# Side-chain recognition in a minibinder for an AlpA family regulator

The target was an AlpA family phage regulatory protein from an unclassified Bradyrhizobium.

Target sequence: MSKRRRHPIDNQPVNPDWFYRVADGPHFFGYRDTALAGKIASGEIPFPVSLSDTGRAKGWFGRVIIAWQAEREAKALAEANANTACNRKIG

Starting minibinder sequence: SNEKDRFIIDMVRMKPDPEPGYYEITMIARTKKKNVTKKDARRIILEQIGVDAEVKEVKKLSENEVQLLLKIKEKDEDKFLREVYKLWQQ

Here is the predicted structure of the unmutated complex.
């Protein structure tokens, strides 16, 4: 059993209106459970919400995940462009 | 029952504490316990999460809601986060 194989959504785009539980977090955010929790606690990943009064069953709506992924992709692109600029002749 | 001595953890925010070697945690939690002292919060966190956290402040937000300002050693980070994450998965 792999840690992602319980959910066959690996090949599907994130639905912005669907609610994804924190168990799916490693798939969407790319961090293992403990590291993911650390990123949530630091604010690097949005804090999950609960749809119940128990504080359990936390997760994210898909539009939150999409926004985070887009922000991360934009950061990666900016870093790649900076590296390309760095390949210019010094001077 | 033990419901008075249990937190429903609604929010956790962690950042480096001003003192090196520690993390500061802001936690918003619900509880049925009427008056949560620092000693109460420290005990409950130890029982529920398994980390002995220094409680810097307890701020009552409502009749059943508190904000806790905690301080933990960096070595306890993984356990704290792992146990909170387990609670969120349920």
């Amino acid at each position: 059993m792999s840690k992602r194989r319980r959910h066959p959504i690996d090949n599907q785009p994130v639905n912005p209106d669907w609610f994804y539980r924190v168990a799916d977090g490693p798939h969407f955010f790319g961090y293992r459970d403990t590291a993911l929790a650390g990123k949530i606690a630091s604010g690097e990943i949005p804090f999950p919400v609960s749809l119940s009064d128990t504080g359990r069953a936390k997760g994210w709506f898909g539009r939150v995940i999409i926004a985070w992924q887009a922000e991360r992709e934009a950061k990666a692109l900016a870093e790649a462009n900076a590296n390309t600029a760095c390949n210019r002749k010094i001077g | 029952s033990n419901e008075k001595d249990r937190f429903i953890i609604d929010m956790v925010r962690m950042k480096p504490d001003p003192e090196p070697g520690y993390y500061e945690i802001t936690m918003i939690a619900r509880t049925k316990k009427k008056n949560v002292t620092k000693k109460d919060a420290r005990r409950i966190i130890l029982e529920q999460i398994g980390v002995d956290a220094e409680v810097k402040e307890v701020k009552k937000l409502s009749e059943n809601e508190v904000q806790l300002l905690l301080k933990i050693k960096e070595k306890d980070e993984d356990k704290f986060l792992r146990e909170v994450y387990k609670l969120w998965q349920q």

All structures and binding outcomes described here were predicted by computer, and none was measured.

## 1. V12->L

With V12->L, in the binder's first strand, predicted affinity rose. Valine had packed against target A41 and F47, whereas leucine kept only F47. In the binder's second helix, L81 gained contact with target T34 and W88 with target A37. The longer nonpolar side chain may have met the phenylalanine ring in a way that seated the whole binder better. This design became the baseline.

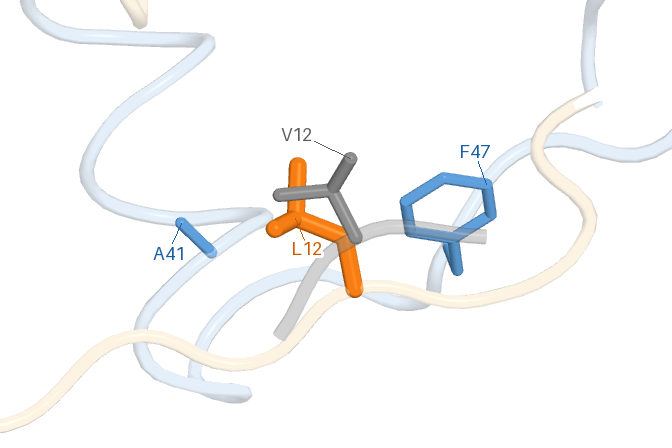
V12->L beside target A41 and F47, with the old side chain in gray, the new one in orange and target residues in blue. In every panel, a dashed line is a polar contact in that particular model; only those that persist from model to model count as bonds in the text.

## 2. W88->Y

The substitution W88->Y, in the second helix, had a strongly negative predicted effect. Tryptophan had rested against target V22, A37, I40, F47, P48 and K58, and its backbone had hydrogen-bonded to that of K58. The tyrosine design could not be placed reliably on the target. Tyrosine is also aromatic, but it may have pushed a hydroxyl into largely nonpolar surroundings. The baseline kept W88.

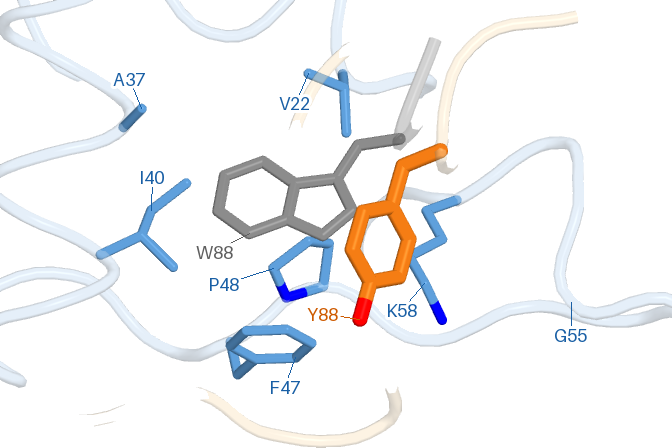
W88->Y laid onto the earlier design's pose, with target V22, A37, I40, F47, P48, G55 and K58.

## 3. L12->Y

Predicted affinity fell sharply with L12->Y. Binder L12 had packed on target F47, and with tyrosine there the binding arrangement became uncertain. Two aromatic rings can stack well, but only with enough room and a suitable angle. The rigid, hydroxyl-tipped ring probably lacked one or the other, and leucine stayed.

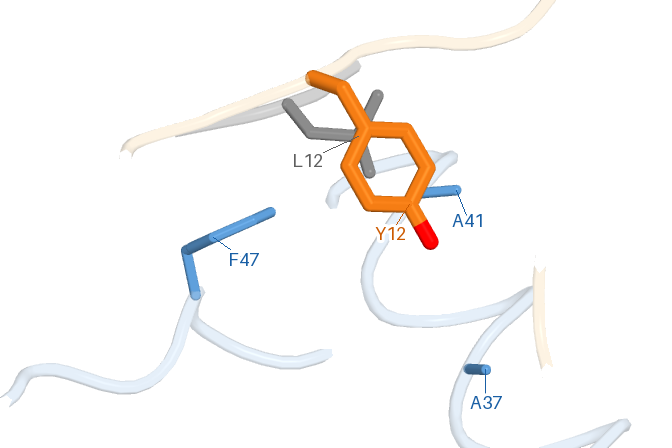
L12->Y with target A37, A41 and F47.

## 4. M14->F

M14->F, further along the first strand, was expected to hurt binding. Binder M14 had engaged target A41 through a hydrogen bond between their backbones, and the variant gave no dependable complex. Phenylalanine has the same backbone groups, so that contact alone did not explain the loss, though a stiff ring could have disturbed the strand's approach. The substitution was dropped.

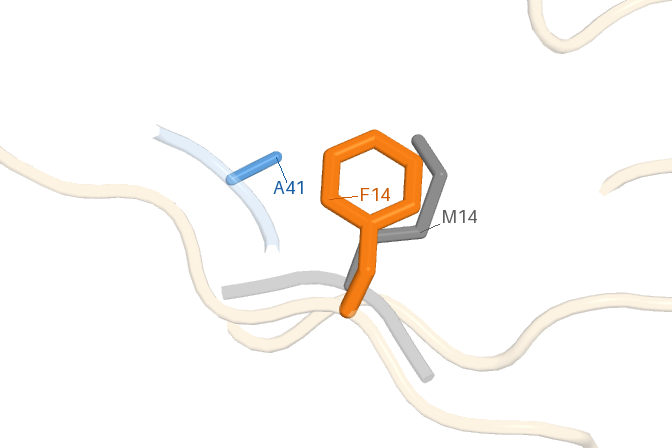
M14->F laid onto the earlier design's pose, next to target A41.

## 5. Y85->R

Y85->R brought a large decrease in predicted affinity. From the second helix, binder Y85 had lain against target V22, D33, L36 and A37. Arginine might in principle have paired with D33, but no trustworthy arrangement emerged to show it. The surrounding valine, leucine and alanine probably suited a broad ring much better than a flexible, charged chain. Tyrosine remained in the baseline.

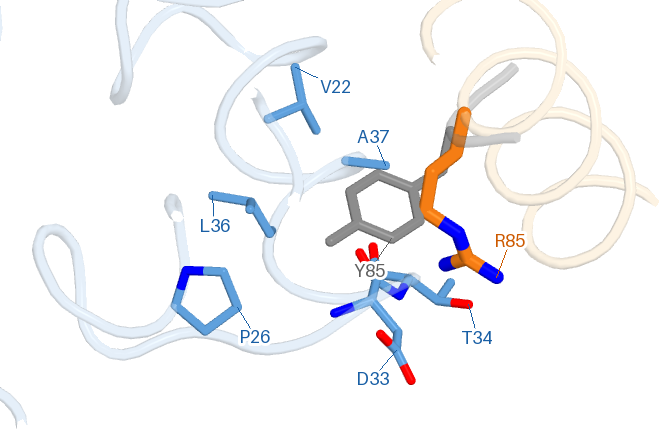
Y85->R laid onto the earlier design's pose, with target V22, P26, D33, T34, L36 and A37.

## 6. Y85->L

For Y85->L the predicted effect was negative, though less severe than with arginine. The binder's position was again unresolved. Leucine offered nonpolar surface for target V22, L36 and A37, but lacked the reach and flat face of tyrosine, which had also touched D33. The two replacements together suggested that this site favored the ring's shape as well as its hydrophobicity. Y85 was retained.

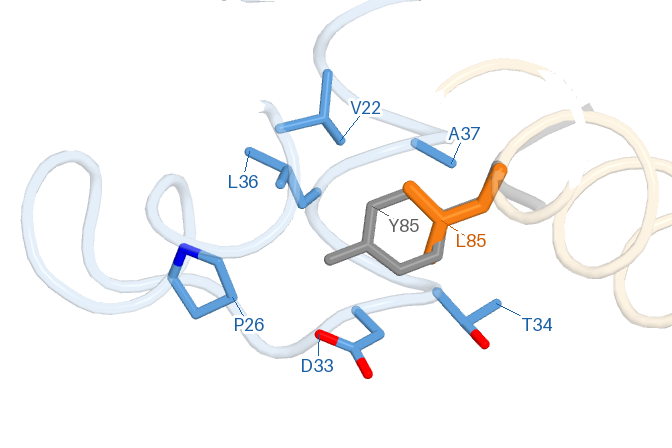
Y85->L with target V22, P26, D33, T34, L36 and A37.

## 7. R13->Q

Predicted affinity decreased when the first strand received R13->Q. In the baseline, binder R13 had only grazed target I40, A41, S42, G43 and F47, yet the glutamine design had no well-defined placement. Such light contacts accounted poorly for the result. In the starting design, however, arginine had hydrogen-bonded to the backbone of I40, hinting that its length and hydrogen-bond donors were useful here. The baseline was unchanged.

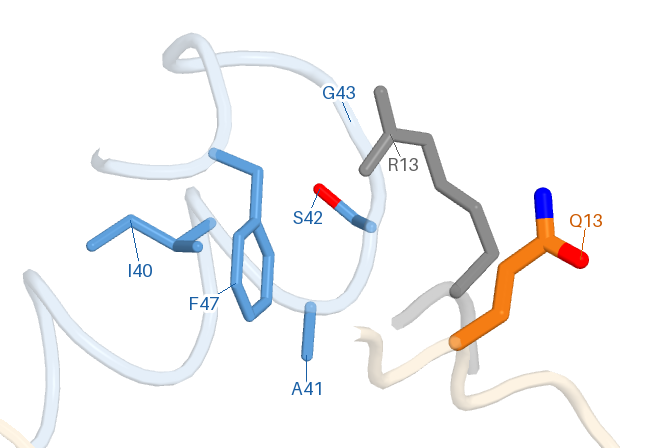
R13->Q with target I40, A41, S42, G43 and F47.

## 8. M14->L

With M14->L, predicted affinity fell. The complex was too uncertain to show whether the backbone hydrogen bond from binder position 14 to target A41 survived. Leucine is close to methionine in size and hydrophobicity but, like phenylalanine, it branches at the gamma carbon. A slender, flexible chain may have been easier to accommodate, although the contacts did not establish this. Methionine was kept.

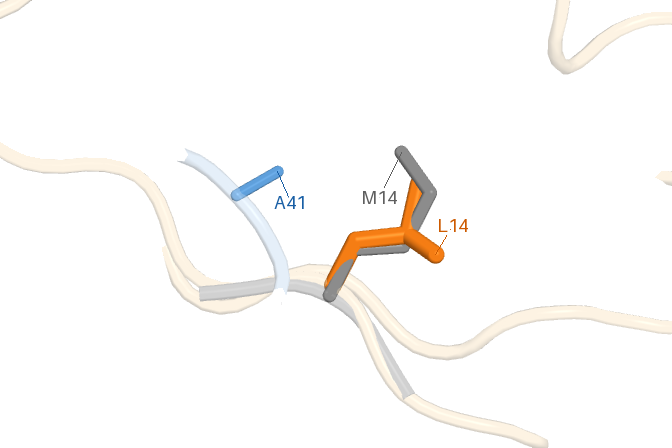
M14->L next to target A41.

## 9. D10->S

D10->S, also in the first strand, left predicted affinity essentially unchanged. Binder D10 had brushed target F47 and K58, and serine made only a faint contact with F47. Removing a negative charge near a lysine might have been costly, so the neutral result suggested that the pair had contributed little. The baseline continued with aspartate.

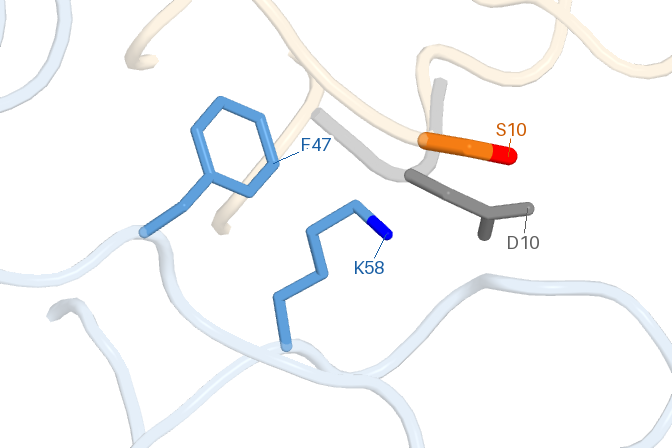
D10->S with target F47 and K58.

## 10. L81->F

The substitution L81->F, in the second helix, was expected to hurt binding badly. Binder L81 had fitted against T34, A37 and G38 on a target helix, and the phenylalanine design found no convincing position. Alanine and glycine let a partner come very close to the helix backbone. A larger, rigid ring plausibly held the two helices apart where leucine had allowed a snug fit. It was not carried forward.

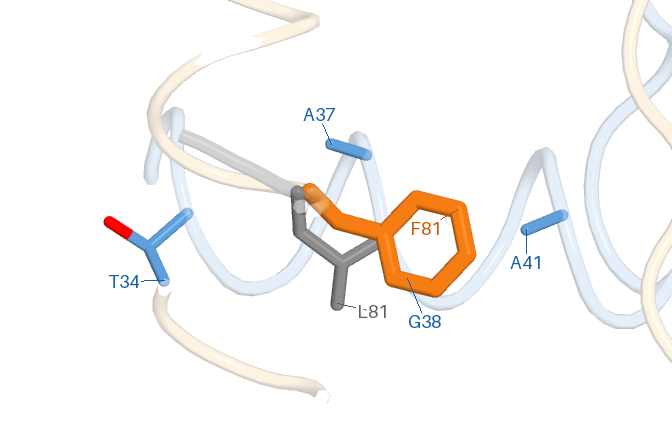
L81->F with target T34, A37, G38 and A41.

## 11. W88->Q

Predicted affinity dropped steeply with W88->Q. No reliable interface replaced the one in which binder W88 had covered target V22, A37, I40, F47, P48 and K58. Burying an amide costs its hydrogen bonds to water, and these mostly nonpolar neighbors offered little in return. Like tyrosine, glutamine may have placed a polar tip where the target favored hydrocarbon. The baseline again kept tryptophan.

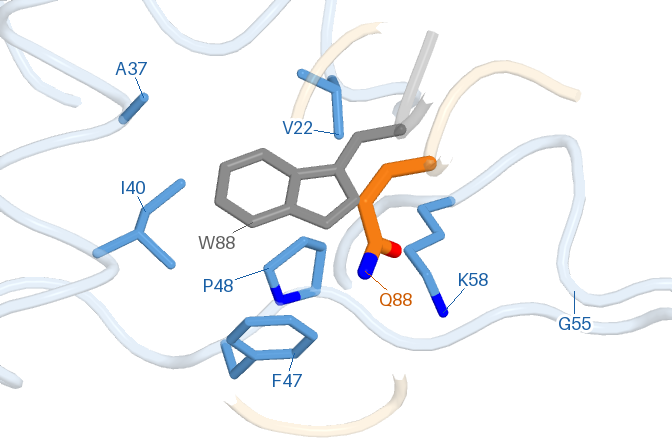
W88->Q laid onto the earlier design's pose, with target V22, A37, I40, F47, P48, G55 and K58.

## 12. R13->N

R13->N had a large negative predicted effect, and the docking of the two proteins became doubtful. The glancing contacts of binder R13 with target I40 through G43 and with F47 gave no clear explanation. Both amides removed the positive charge, and the shorter asparagine fared worse than glutamine, which was consistent with a need for reach. Arginine stayed.

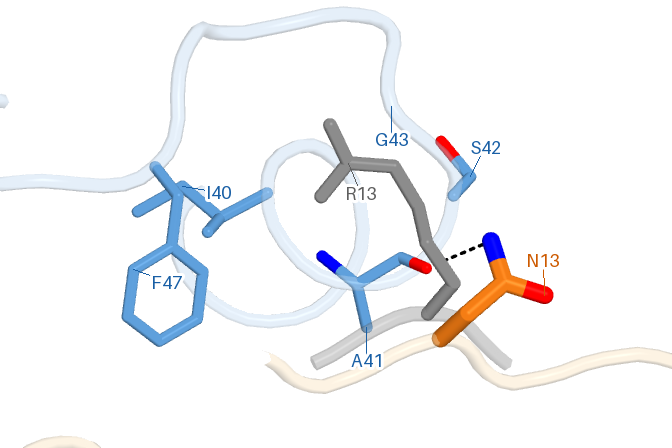
R13->N with target I40, A41, S42, G43 and F47.

## 13. L12->E

With L12->E, predicted affinity decreased greatly. Binder L12 had presented a nonpolar surface to target F47, whereas the glutamate design yielded no credible complex. A carboxylate is costly to remove from water and is poorly matched to the electron-rich face of an aromatic ring, which probably contributed to the loss. The substitution was set aside.

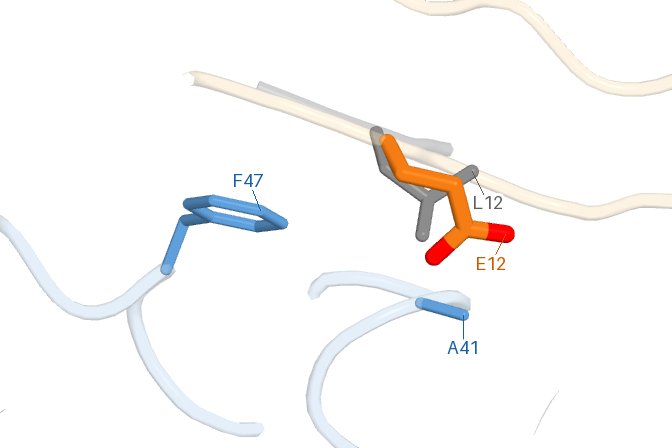
L12->E laid onto the earlier design's pose, with target A41 and F47.

## 14. L12->R

L12->R was expected to hurt binding, although less than glutamate had. The leucine contact with target F47 gave way to an ill-defined arrangement. Arginine's hydrocarbon stem and its capacity for cation–π interactions might have softened the penalty, but neither charge matched leucine, which remained in the baseline.

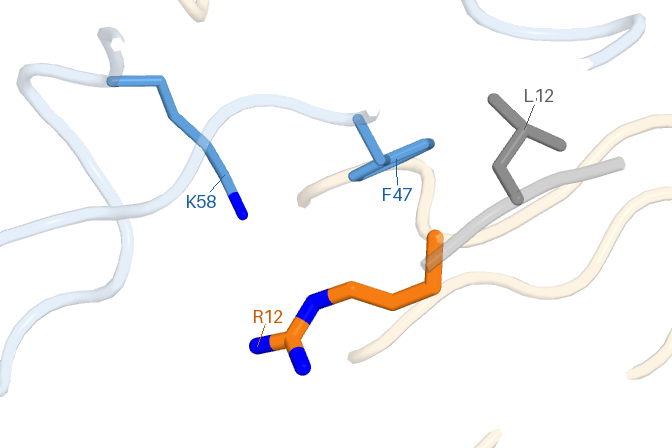
L12->R with target F47 and K58.

## 15. Q89->L

Predicted affinity increased with Q89->L, at the end of the second helix. Binder Q89 had packed on target V22 and formed a hydrogen bond through its backbone to target R21. Leucine gave up that bond but packed on both V22 and A23. Binder W88 also lost its backbone hydrogen bond to target K58. Better nonpolar coverage of the valine and alanine apparently outweighed these losses. The design became the baseline, carrying L12 and L89.

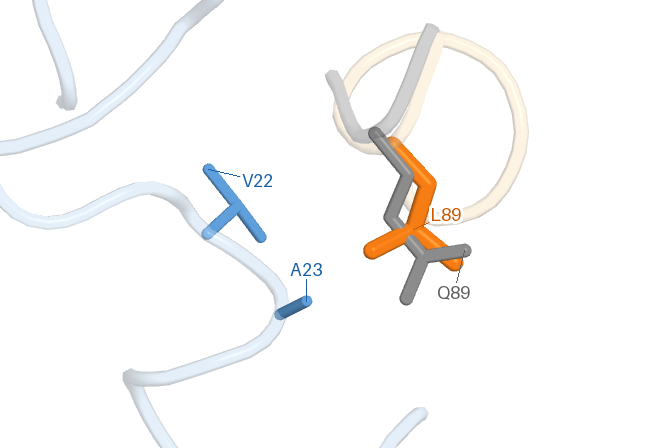
Q89->L with target V22 and A23.

## 16. L12->Y

On the baseline containing L89, L12->Y again lowered predicted affinity sharply. Binder L12 had by then been in contact with both A41 and F47 of the target, and tyrosine once more left the binder without a secure placement. The same result in two backgrounds supported a local mismatch of size or polarity. Leucine was retained.

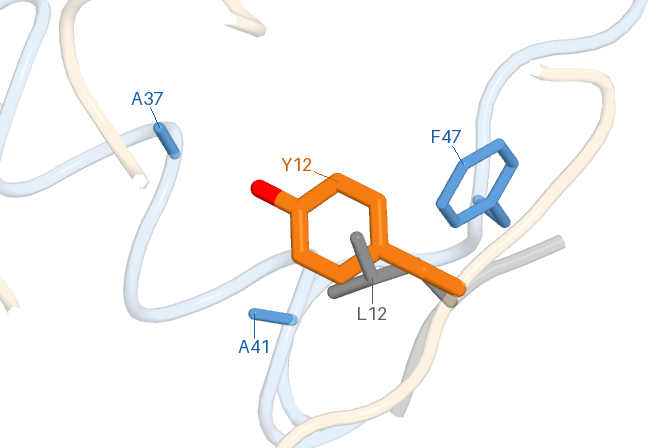
L12->Y with target A37, A41 and F47.

## 17. W88->L

The predicted effect of W88->L was positive. In the baseline, binder W88 had packed on target V22, A37, I40, F47 and K58. Leucine kept V22, F47 and K58, released A37 and I40, and picked up P48. Elsewhere, binder I9 came to rest on target F47, while binder R30 moved near target K58, a potentially unfavorable pairing of positive charges.

A smaller, wholly nonpolar side chain may have let the binder settle differently around F47. Given the losses with tyrosine and glutamine, hydrophobicity seemed to matter more here than aromaticity, although those two were tested before L89 was present. The substitution was kept.

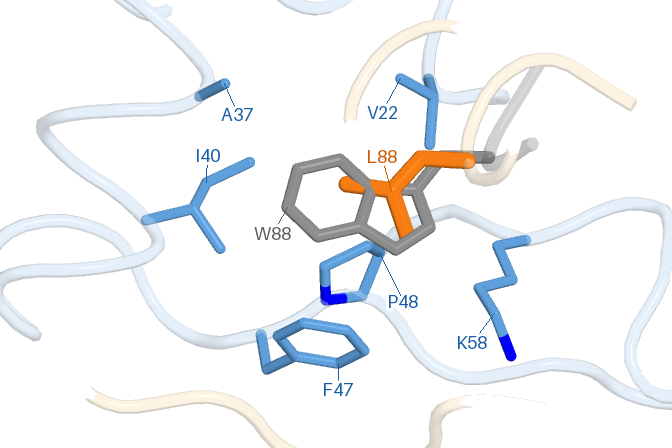
W88->L with target V22, A37, I40, F47, P48 and K58.

## What the predictions favored

The best design carried V12->L/W88->L/Q89->L. Its predicted affinity was far above that of the starting design, and its interface was modelled with confidence.

Final minibinder sequence: SNEKDRFIIDMLRMKPDPEPGYYEITMIARTKKKNVTKKDARRIILEQIGVDAEVKEVKKLSENEVQLLLKIKEKDEDKFLREVYKLLLQ

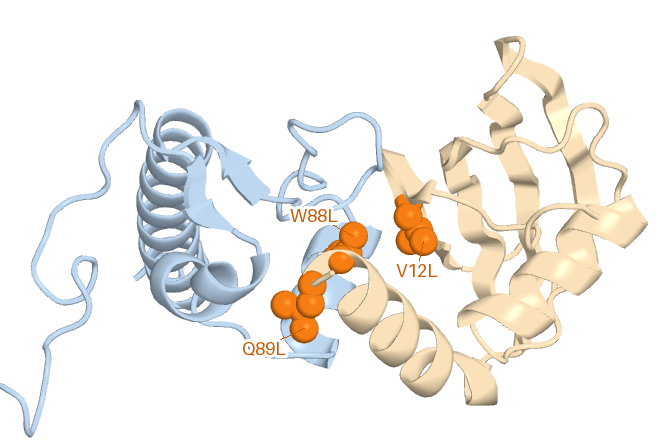
The whole final complex, with the target in pale blue, the binder in pale orange and side chains that differ from the start as orange spheres.

The predictions favored nonpolar side chains of moderate size around target F47, which binder I9, L12 and L88 shared. Along the second helix, they favored leucine at 81 against target T34, A37 and G38, tyrosine at 85 against V22, D33, L36 and A37, and leucine at 89 against V22 and A23. In the first strand, they preferred the long side chains of R13, which finally packed on target S42 and G43, and M14, whose backbone bonded to that of target A41.

Other contacts were never tested by substitution. Binder I8 packed on target T54 and G55, binder R30 hydrogen-bonded to the backbone of target D53, and the backbones of binder I9 and Q90 bonded to target K58 and A57, respectively. Binder position 10, at the margin, tolerated serine.

The predictions disfavored charge or tyrosine at binder position 12, shorter amides at 13, leucine or phenylalanine at 14, phenylalanine at 81, arginine or leucine at 85, and polar-tipped side chains at 88. Overall, they favored closely fitted aliphatic packing, with an aromatic ring retained at position 85.